# Designing a minibinder against a WHG domain protein

The starting design is a 63-residue minibinder that rests two helices against its target, a WHG domain-containing protein from Actinomycetes.

Target sequence: MDATYATPGTPYERILKAAEAYVRFAAERPHQFRLLADPPNEPGALPGVADLVERHNDKLAAAINDGIADGTINPHLDPTTTATVLWAAMNGVLALHWRADRLRTDDTQVRGFVAAMTELVSAGLRRR

Starting design: MTEKEEDKEFVERFERDLEEERERKRRLLRENGGSPEALRFFEEEIDAVADFVEFYKEFYIDN

A model of the two together, with the target as the first chain:
Amino acid sequence: MDATYATPGTPYERILKAAEAYVRFAAERPHQFRLLADPPNEPGALPGVADLVERHNDKLAAAINDGIADGTINPHLDPTTTATVLWAAMNGVLALHWRADRLRTDDTQVRGFVAAMTELVSAGLRRR
Amino acid sequence: MTEKEEDKEFVERFERDLEEERERKRRLLRENGGSPEALRFFEEEIDAVADFVEFYKEFYIDN
Repeated sequence: MDATYATPGTPYERILKAAEAYVRFAAERPHQFRLLADPPNEPGALPGVADLVERHNDKLAAAINDGIADGTINPHLDPTTTATVLWAAMNGVLALHWRADRLRTDDTQVRGFVAAMTELVSAGLRRR
Repeated sequence: MTEKEEDKEFVERFERDLEEERERKRRLLRENGGSPEALRFFEEEIDAVADFVEFYKEFYIDN
């Protein structure tokens, strides 16, 4: 399902568009994305990246907060925790593309897994 | 100051700091006698952060 069902500018639409842009970045810059998703294990690697990731995740958390306030997102979710989980989970889905074994995903599979994750996330965010 | 104006200022500072770091790493190569492998490693790291900044700008500032 490729079409967005969210009205433009809604909290859900903002989260979906961020996920789509993140997936596009990973597809267009796979080597750079891999470094960001699995960085070198040394202090000072990728200077400033933690600040940038935190700012990105703060915007996801703000969208979740807005959805709680407007009654569309489950108010029992912690926005900051949820944003971090979404970011980490997407990294995990996209990282399958770089495996060296039979679990490696091709481009079609990546799109299918992203779509499945989007459906799981949508169900998990929805107000109950 | 609006959230979008705050984002623009953050990104401008971030981009300046990133370019200063790039130049610092390039000076390390010149001072260390031309270790091309070390420069490639440093440039890959800087390029990854720069590409992520461009993603951030495209999504949160420009669109």

The binder's second helix makes most of the contacts, laying Ala48, Phe52, Phe55, Tyr56 and Phe59 along a largely nonpolar stretch of the target's helices. Its first helix adds Phe10 and Phe14 beside target Leu52, while binder Glu3 and Asp7 reach a basic patch formed by target Arg55 and Lys59.

All structures and outcomes here are computed predictions, and none is a laboratory measurement. Each design is built from the running best, initially the starting design, and compared with it.

## Glu45 to Arg

Binder Glu45 lies against target Ala45 and Leu46, close to the like charge of target Glu42. Changing it to Arg leaves predicted affinity about level. Arg45 keeps the nonpolar contacts, adds target Pro40 and forms a salt bridge with Glu42, while binder Phe55 loses touch with target His56. Charge pairing beside this loop may be too exposed to water to gain much, and Glu45 stays.

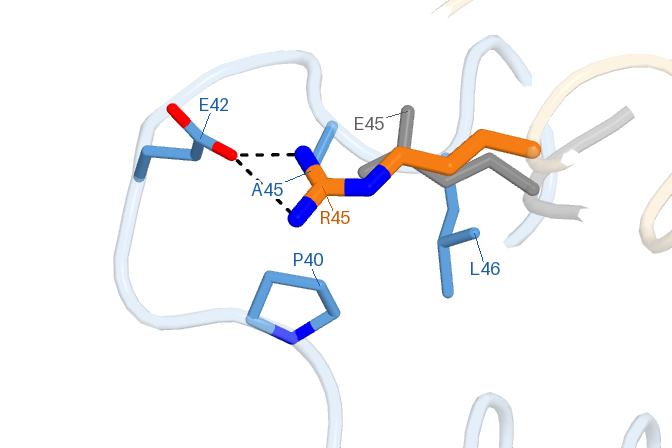
Glu45 to Arg near target Pro40, Glu42, Ala45 and Leu46, with the old side chain gray, the new one orange and target residues blue. Here and below, any dashes link polar atoms that lie close in one sampled model; some don't hold up in repeat predictions, and the text doesn't count them.

## Ala48 to Gly

Binder Ala48 nestles against target Gln32, Leu35 and Leu36. Replacing it with Gly appears detrimental to predicted binding, and no reliable bound arrangement emerges. Gly removes the methyl group and tends to destabilize helices, either of which could account for the loss.

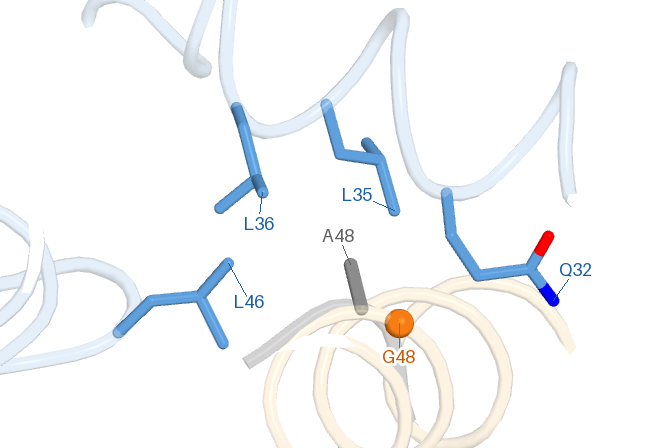
Ala48 to Gly beside target Gln32, Leu35, Leu36 and Leu46.

## Phe59 to Leu

Binder Phe59 rests on target Lys17, Ala18 and Ala21. Next to the running best, the Leu variant is predicted to bind better, and it is carried forward.

Leu59 touches the same residues, and binder Phe52 gains target Val49. Meanwhile, binder Glu6 loses a backbone hydrogen bond with target Arg55, binder Glu58 its salt bridge with target Arg24, and binder Tyr56 its contact with target Lys59. The contacts do not explain the gain, though a smaller side chain may sit more comfortably here.

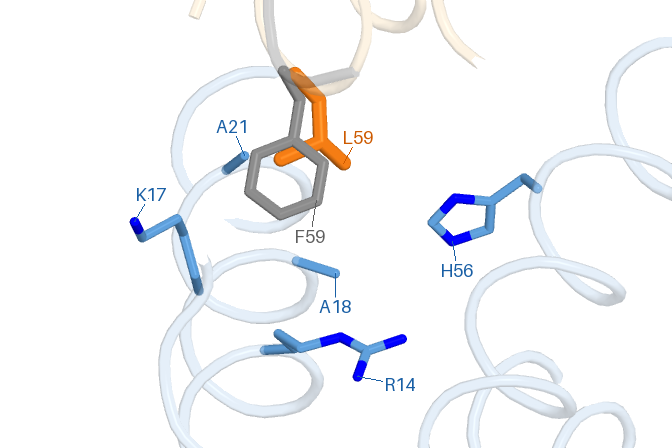
Phe59 to Leu among target Arg14, Lys17, Ala18, Ala21 and His56.

## Phe52 to Tyr and Tyr56 to Phe

Binder Phe52 sits among target Tyr22, Phe25, Leu36, Val49, Leu52 and Val53. Binder Tyr56 touches target Leu52, Arg55 and His56 and hydrogen-bonds to Arg55. Mutating them to Tyr and Phe, respectively, gives roughly unchanged predicted affinity, so the pair is not kept.

Tyr52 loses Tyr22 and Val49, Phe56 retains only Arg55, and binder Ala48 picks up target Leu36. Both mutations could be harmless, or their effects could cancel.

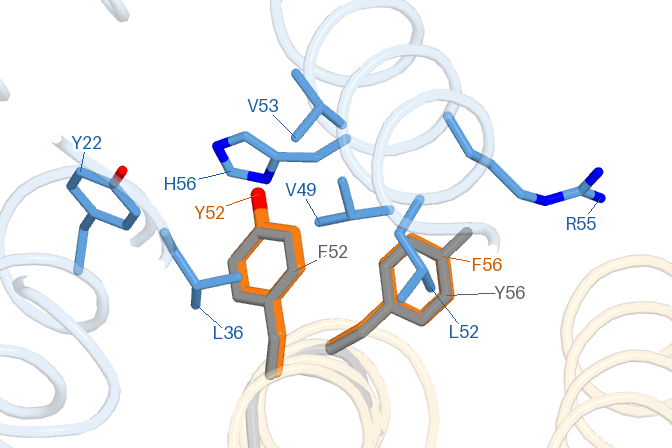
Phe52 to Tyr and Tyr56 to Phe with target Tyr22, Leu36, Val49, Leu52, Val53, Arg55 and His56.

## Glu44 to Asp

In the running best, binder Glu44 only grazes target His31 and Leu35. Shortening it to Asp appears inconsequential for predicted binding. Asp44 hydrogen-bonds to His31 and binder Ala48 gains target Leu36, but binder Asp51 loses a hydrogen bond to target Gln32. These small exchanges may balance out, and Glu44 remains.

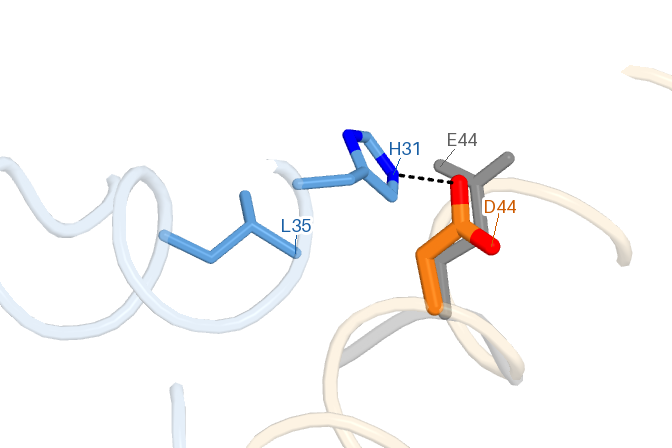
Glu44 to Asp beside target His31 and Leu35.

## Tyr56 to Asp

Binder Tyr56, lying against target Leu52, Arg55 and His56, now becomes Asp. This variant is predicted to bind far worse than the running best, with no dependable placement on the target. Although Asp might seem to suit a nearby arginine, it probably cannot replace the broad surface of a ring.

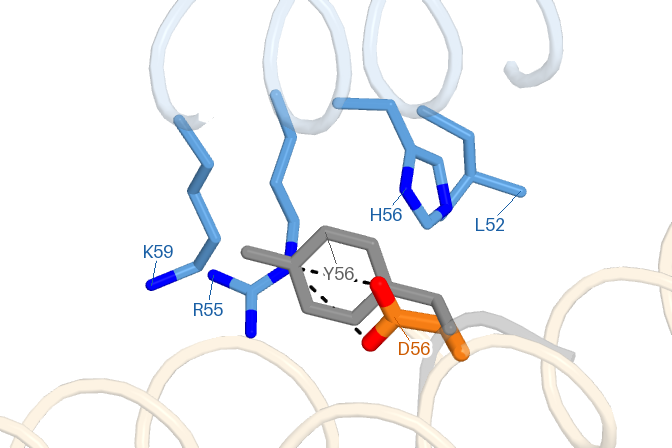
Tyr56 to Asp near target Leu52, Arg55, His56 and Lys59.

## Leu59 to Lys

Binder Leu59 covers target Lys17, Ala18 and Ala21. Mutation to Lys brings a large loss of predicted affinity and leaves the complex uncertain. A plausible reason is that it puts a positive charge against nonpolar alanines and next to another lysine.

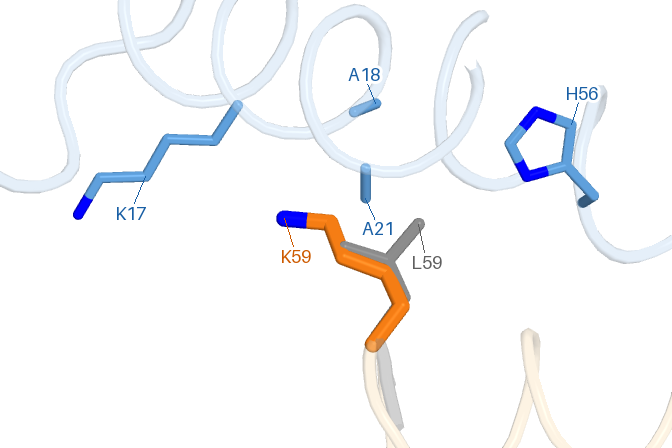
Leu59 to Lys near target Lys17, Ala18, Ala21 and His56.

## Ala48 to Phe

Binder Ala48, here touching target Gln32 and Leu35, is enlarged to Phe. The mutation appears strongly detrimental to predicted binding, and no trustworthy complex results. The helix probably runs too close to the target to admit a ring. Together with the Gly result, this suggests a space suited to a methyl group.

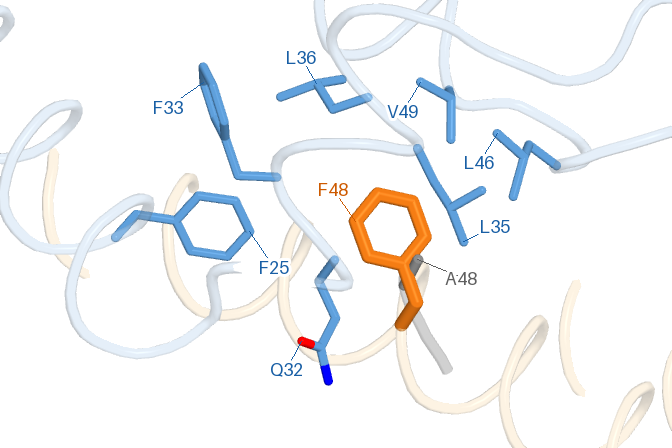
Ala48 to Phe amid target Phe25, Gln32, Phe33, Leu35, Leu36, Leu46 and Val49.

## Phe10 to Ile

Binder Phe10, on the first helix, leans on target Leu52 and Arg55. With Ile in its place, the design is expected to bind worse than the running best. Ile10 reaches only Arg55, and binder Phe52 loses target Tyr22. The shorter, branched side chain seems unable to span the same surface.

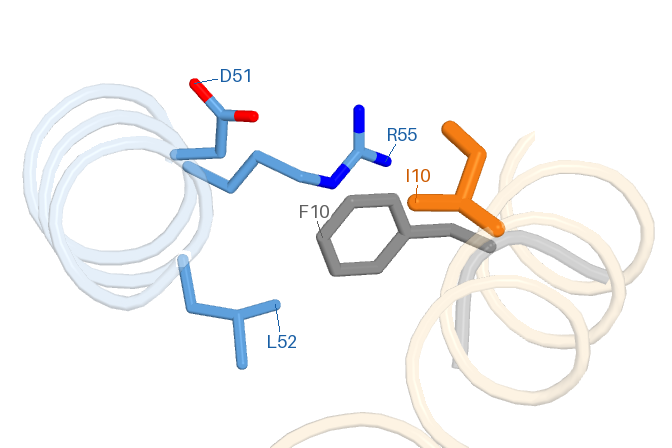
Phe10 to Ile beside target Asp51, Leu52 and Arg55.

## Glu3 to Ala and Tyr56 to Val

Binder Glu3 forms a salt bridge with target Lys59, and binder Tyr56 meets target Leu52, Arg55 and His56. Replacing them with Ala and Val, respectively, lowers predicted affinity sharply, and the binder's position becomes unreliable. Losing the ring would fit the Asp56 result, but the salt bridge goes too, so neither mutation can be blamed alone.

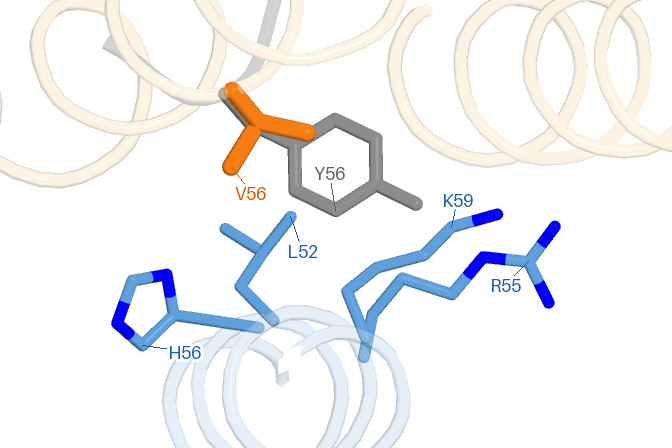
Tyr56 to Val near target Leu52, Arg55, His56 and Lys59.

## Ala38 to Glu and Tyr56 to Phe

Binder Ala38 has no consistent target contact, whereas binder Tyr56 lies against target Leu52, Arg55 and His56, with a hydrogen bond to Arg55. Changing them to Glu and Phe, respectively, appears beneficial to predicted binding. Both mutations enter the running best.

Glu38 likewise makes no lasting contact. Phe56 keeps the same neighbors without the hydrogen bond, and binder Phe52 loses target Val49. The hydroxyl at 56 therefore seems dispensable, although the gain cannot be assigned to either mutation.

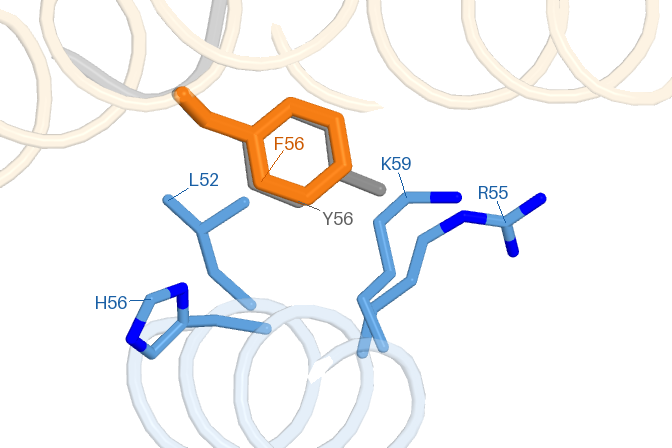
Tyr56 to Phe near target Leu52, Arg55, His56 and Lys59.

## Phe52 to Tyr

Binder Phe52, surrounded by target Tyr22, Phe25, Leu36, Leu52 and Val53, now becomes Tyr on its own. The variant is predicted to bind worse than the running best.

Tyr52 keeps those neighbors, while binder Asp51 loses its hydrogen bond to target Gln32. Burying a hydroxyl in this nonpolar pocket may be costly. In the earlier level pairing, Phe56 could have offset that cost, though the backgrounds differ.

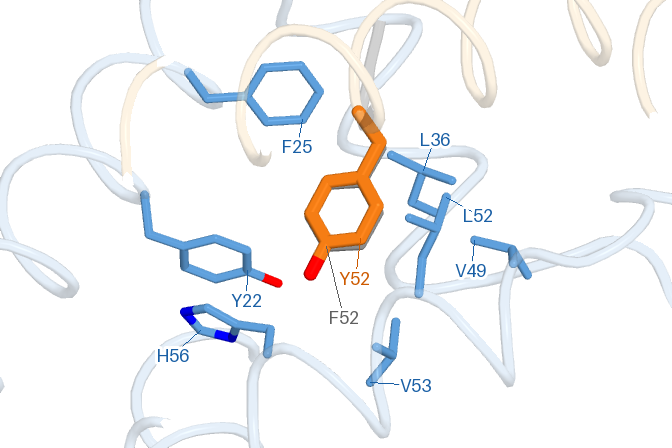
Phe52 to Tyr among target Tyr22, Phe25, Leu36, Val49, Leu52, Val53 and His56.

## Asp7 to Gln and Glu45 to Tyr

Binder Asp7 forms salt bridges with target Arg55 and Lys59, while binder Glu45 touches target Ala45 and Leu46. With Gln at 7 and Tyr at 45, predicted affinity falls steeply and no convincing complex emerges. Neutralizing Asp7 could be responsible, as could crowding the target's loop with a ring; this design cannot separate them.

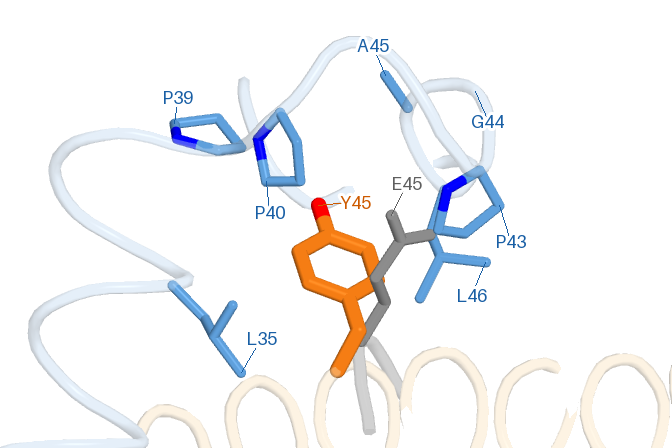
Glu45 to Tyr near target Leu35, Pro39, Pro40, Pro43, Gly44, Ala45 and Leu46.

## Leu18 to Phe

Binder Leu18 just brushes target Pro47. Mutating it to Phe appears highly detrimental to predicted binding.

Phe18 finds no stable target partner. Binder Lys25 gains a hydrogen bond to the backbone of target Gly44 and binder Phe41 meets target Leu35, but binder Ile46 leaves Pro47 and binder Asp51 loses its hydrogen bond to target Gln32. These scattered shifts suggest that the ring disturbs how the binder's helices sit.

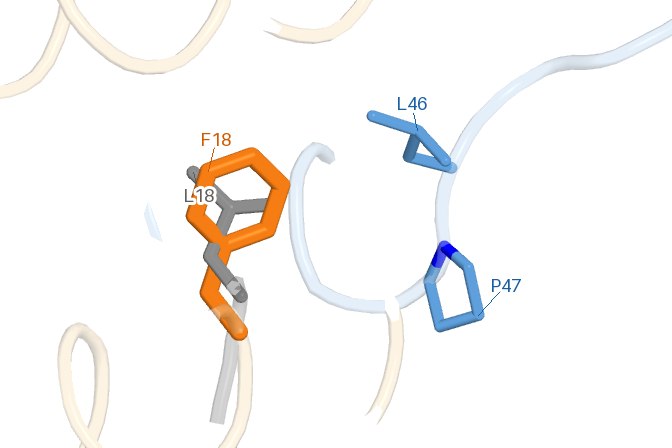
Leu18 to Phe near target Leu46 and Pro47.

## Asp7 to Tyr

Binder Asp7, the partner of target Arg55 and Lys59, is replaced by Tyr. Next to the running best, this variant is predicted to bind far worse, and its placement is uncertain. As with the design containing Gln7, the result fits a need for negative charge here, though the bulk of Tyr may also matter.

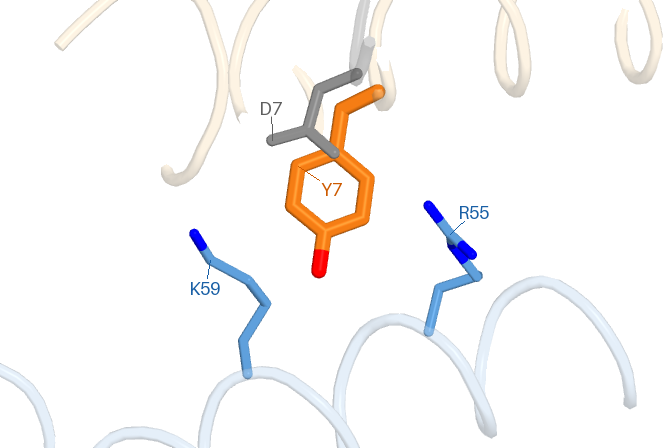
Asp7 to Tyr beside target Arg55 and Lys59.

## Asp51 to Ala

Binder Asp51 touches target Phe25, forms a salt bridge with target Arg29 and hydrogen-bonds to target Gln32. Trimming it to Ala gives a gain in predicted affinity, making this the running best.

Ala51 still rests on Phe25 and Gln32, without either polar bond. Those bonds may not have repaid the cost of drawing a carboxylate out of water beside an aromatic ring. Ala also favors a helix more than Asp does.

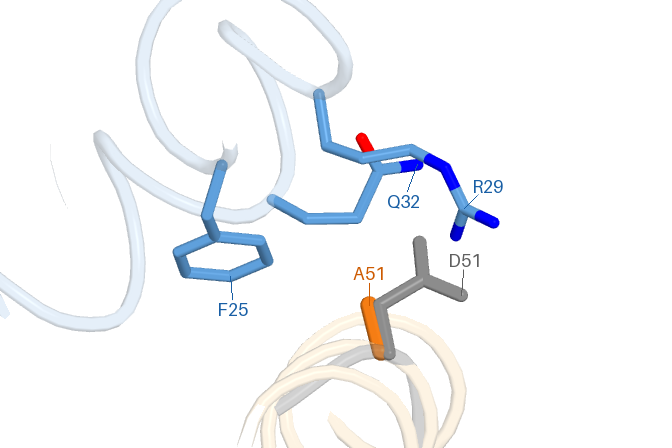
Asp51 to Ala beside target Phe25, Arg29 and Gln32.

## Phe14 to Lys

Binder Phe14 lies over target Gly48 and Leu52. Replacing it with Lys appears to make little difference to predicted binding, so Phe14 is retained.

Lys14 instead forms a salt bridge with target Asp51, which binder Phe10 now also touches. Binder Phe52 loses target Tyr22, and binder Phe56 loses target Leu52. The new charge pair may roughly compensate for the lost nonpolar contact.

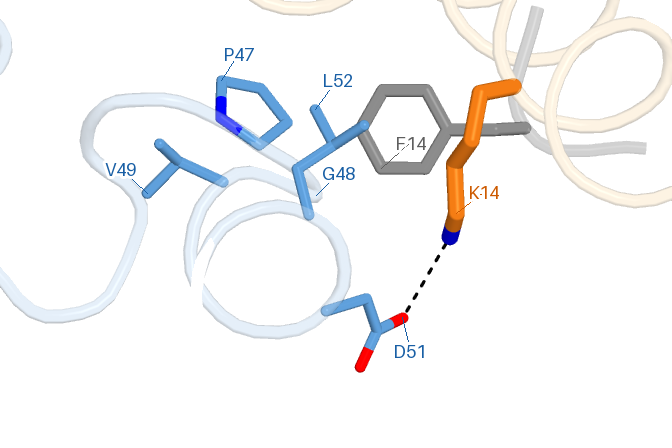
Phe14 to Lys near target Pro47, Gly48, Val49, Asp51 and Leu52.

## Ala51 to Ile

Binder Ala51, against target Phe25 and Gln32, becomes Ile. This variant is expected to bind worse than the running best.

Ile51 adds contact with target Arg29, binder Glu44 hydrogen-bonds to target His31, and binder Glu58 pairs with target Arg24. These gains do not explain the decline. Like Asp, Ile may fit the space or the helix less well than Ala.

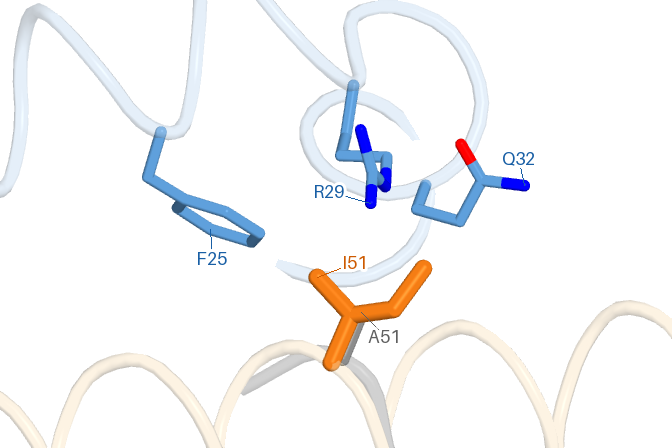
Ala51 to Ile beside target Phe25, Arg29 and Gln32.

## The overall best design

The best design carries Phe59 to Leu, Ala38 to Glu, Tyr56 to Phe and Asp51 to Ala. It is predicted to bind far better than the start, with a confidently modelled interface.

Final design: MTEKEEDKEFVERFERDLEEERERKRRLLRENGGSPEELRFFEEEIDAVAAFVEFFKELYIDN

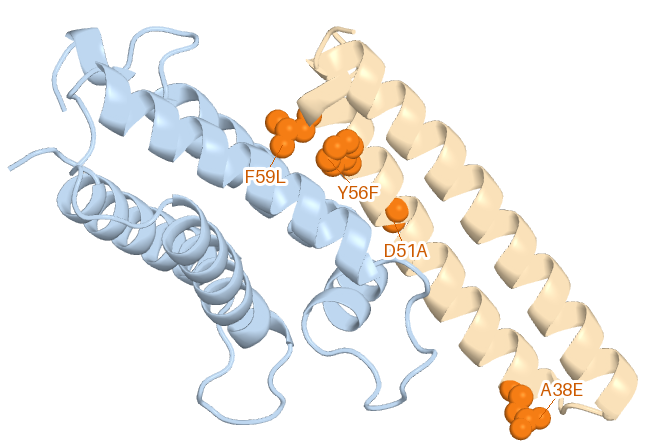
The whole final complex, with the target pale blue, the binder pale orange and side chains that differ from the start as orange spheres.

## What this target wants from a binder

The predictions favor a closely fitted nonpolar face on the binder's second helix. Position 52 prefers Phe to Tyr in the pocket lined by target Tyr22, Phe25, Leu36, Leu52 and Val53. Position 56 favors an aromatic ring against target Leu52, Arg55 and His56, and position 59 favors Leu over target Ala18 and Ala21. Ala does best of the residues tried at 48 and 51, near target Gln32. Binder Phe55 and Tyr60 also line the interface but are untested.

On the first helix, the predictions favor Phe at 10, Leu at 18 and Asp at 7, facing target Arg55 and Lys59. There is more latitude at binder positions 14, 44 and 45, which tolerate Lys, Asp and Arg, respectively.

The changes to avoid are Gly or Phe at 48, Ile at 10 or 51, Asp at 56, Lys at 59, and an added ring at 7 or 18. Across these designs, side chains of suitable size and polarity seem to matter more to predicted affinity than extra hydrogen bonds or salt bridges.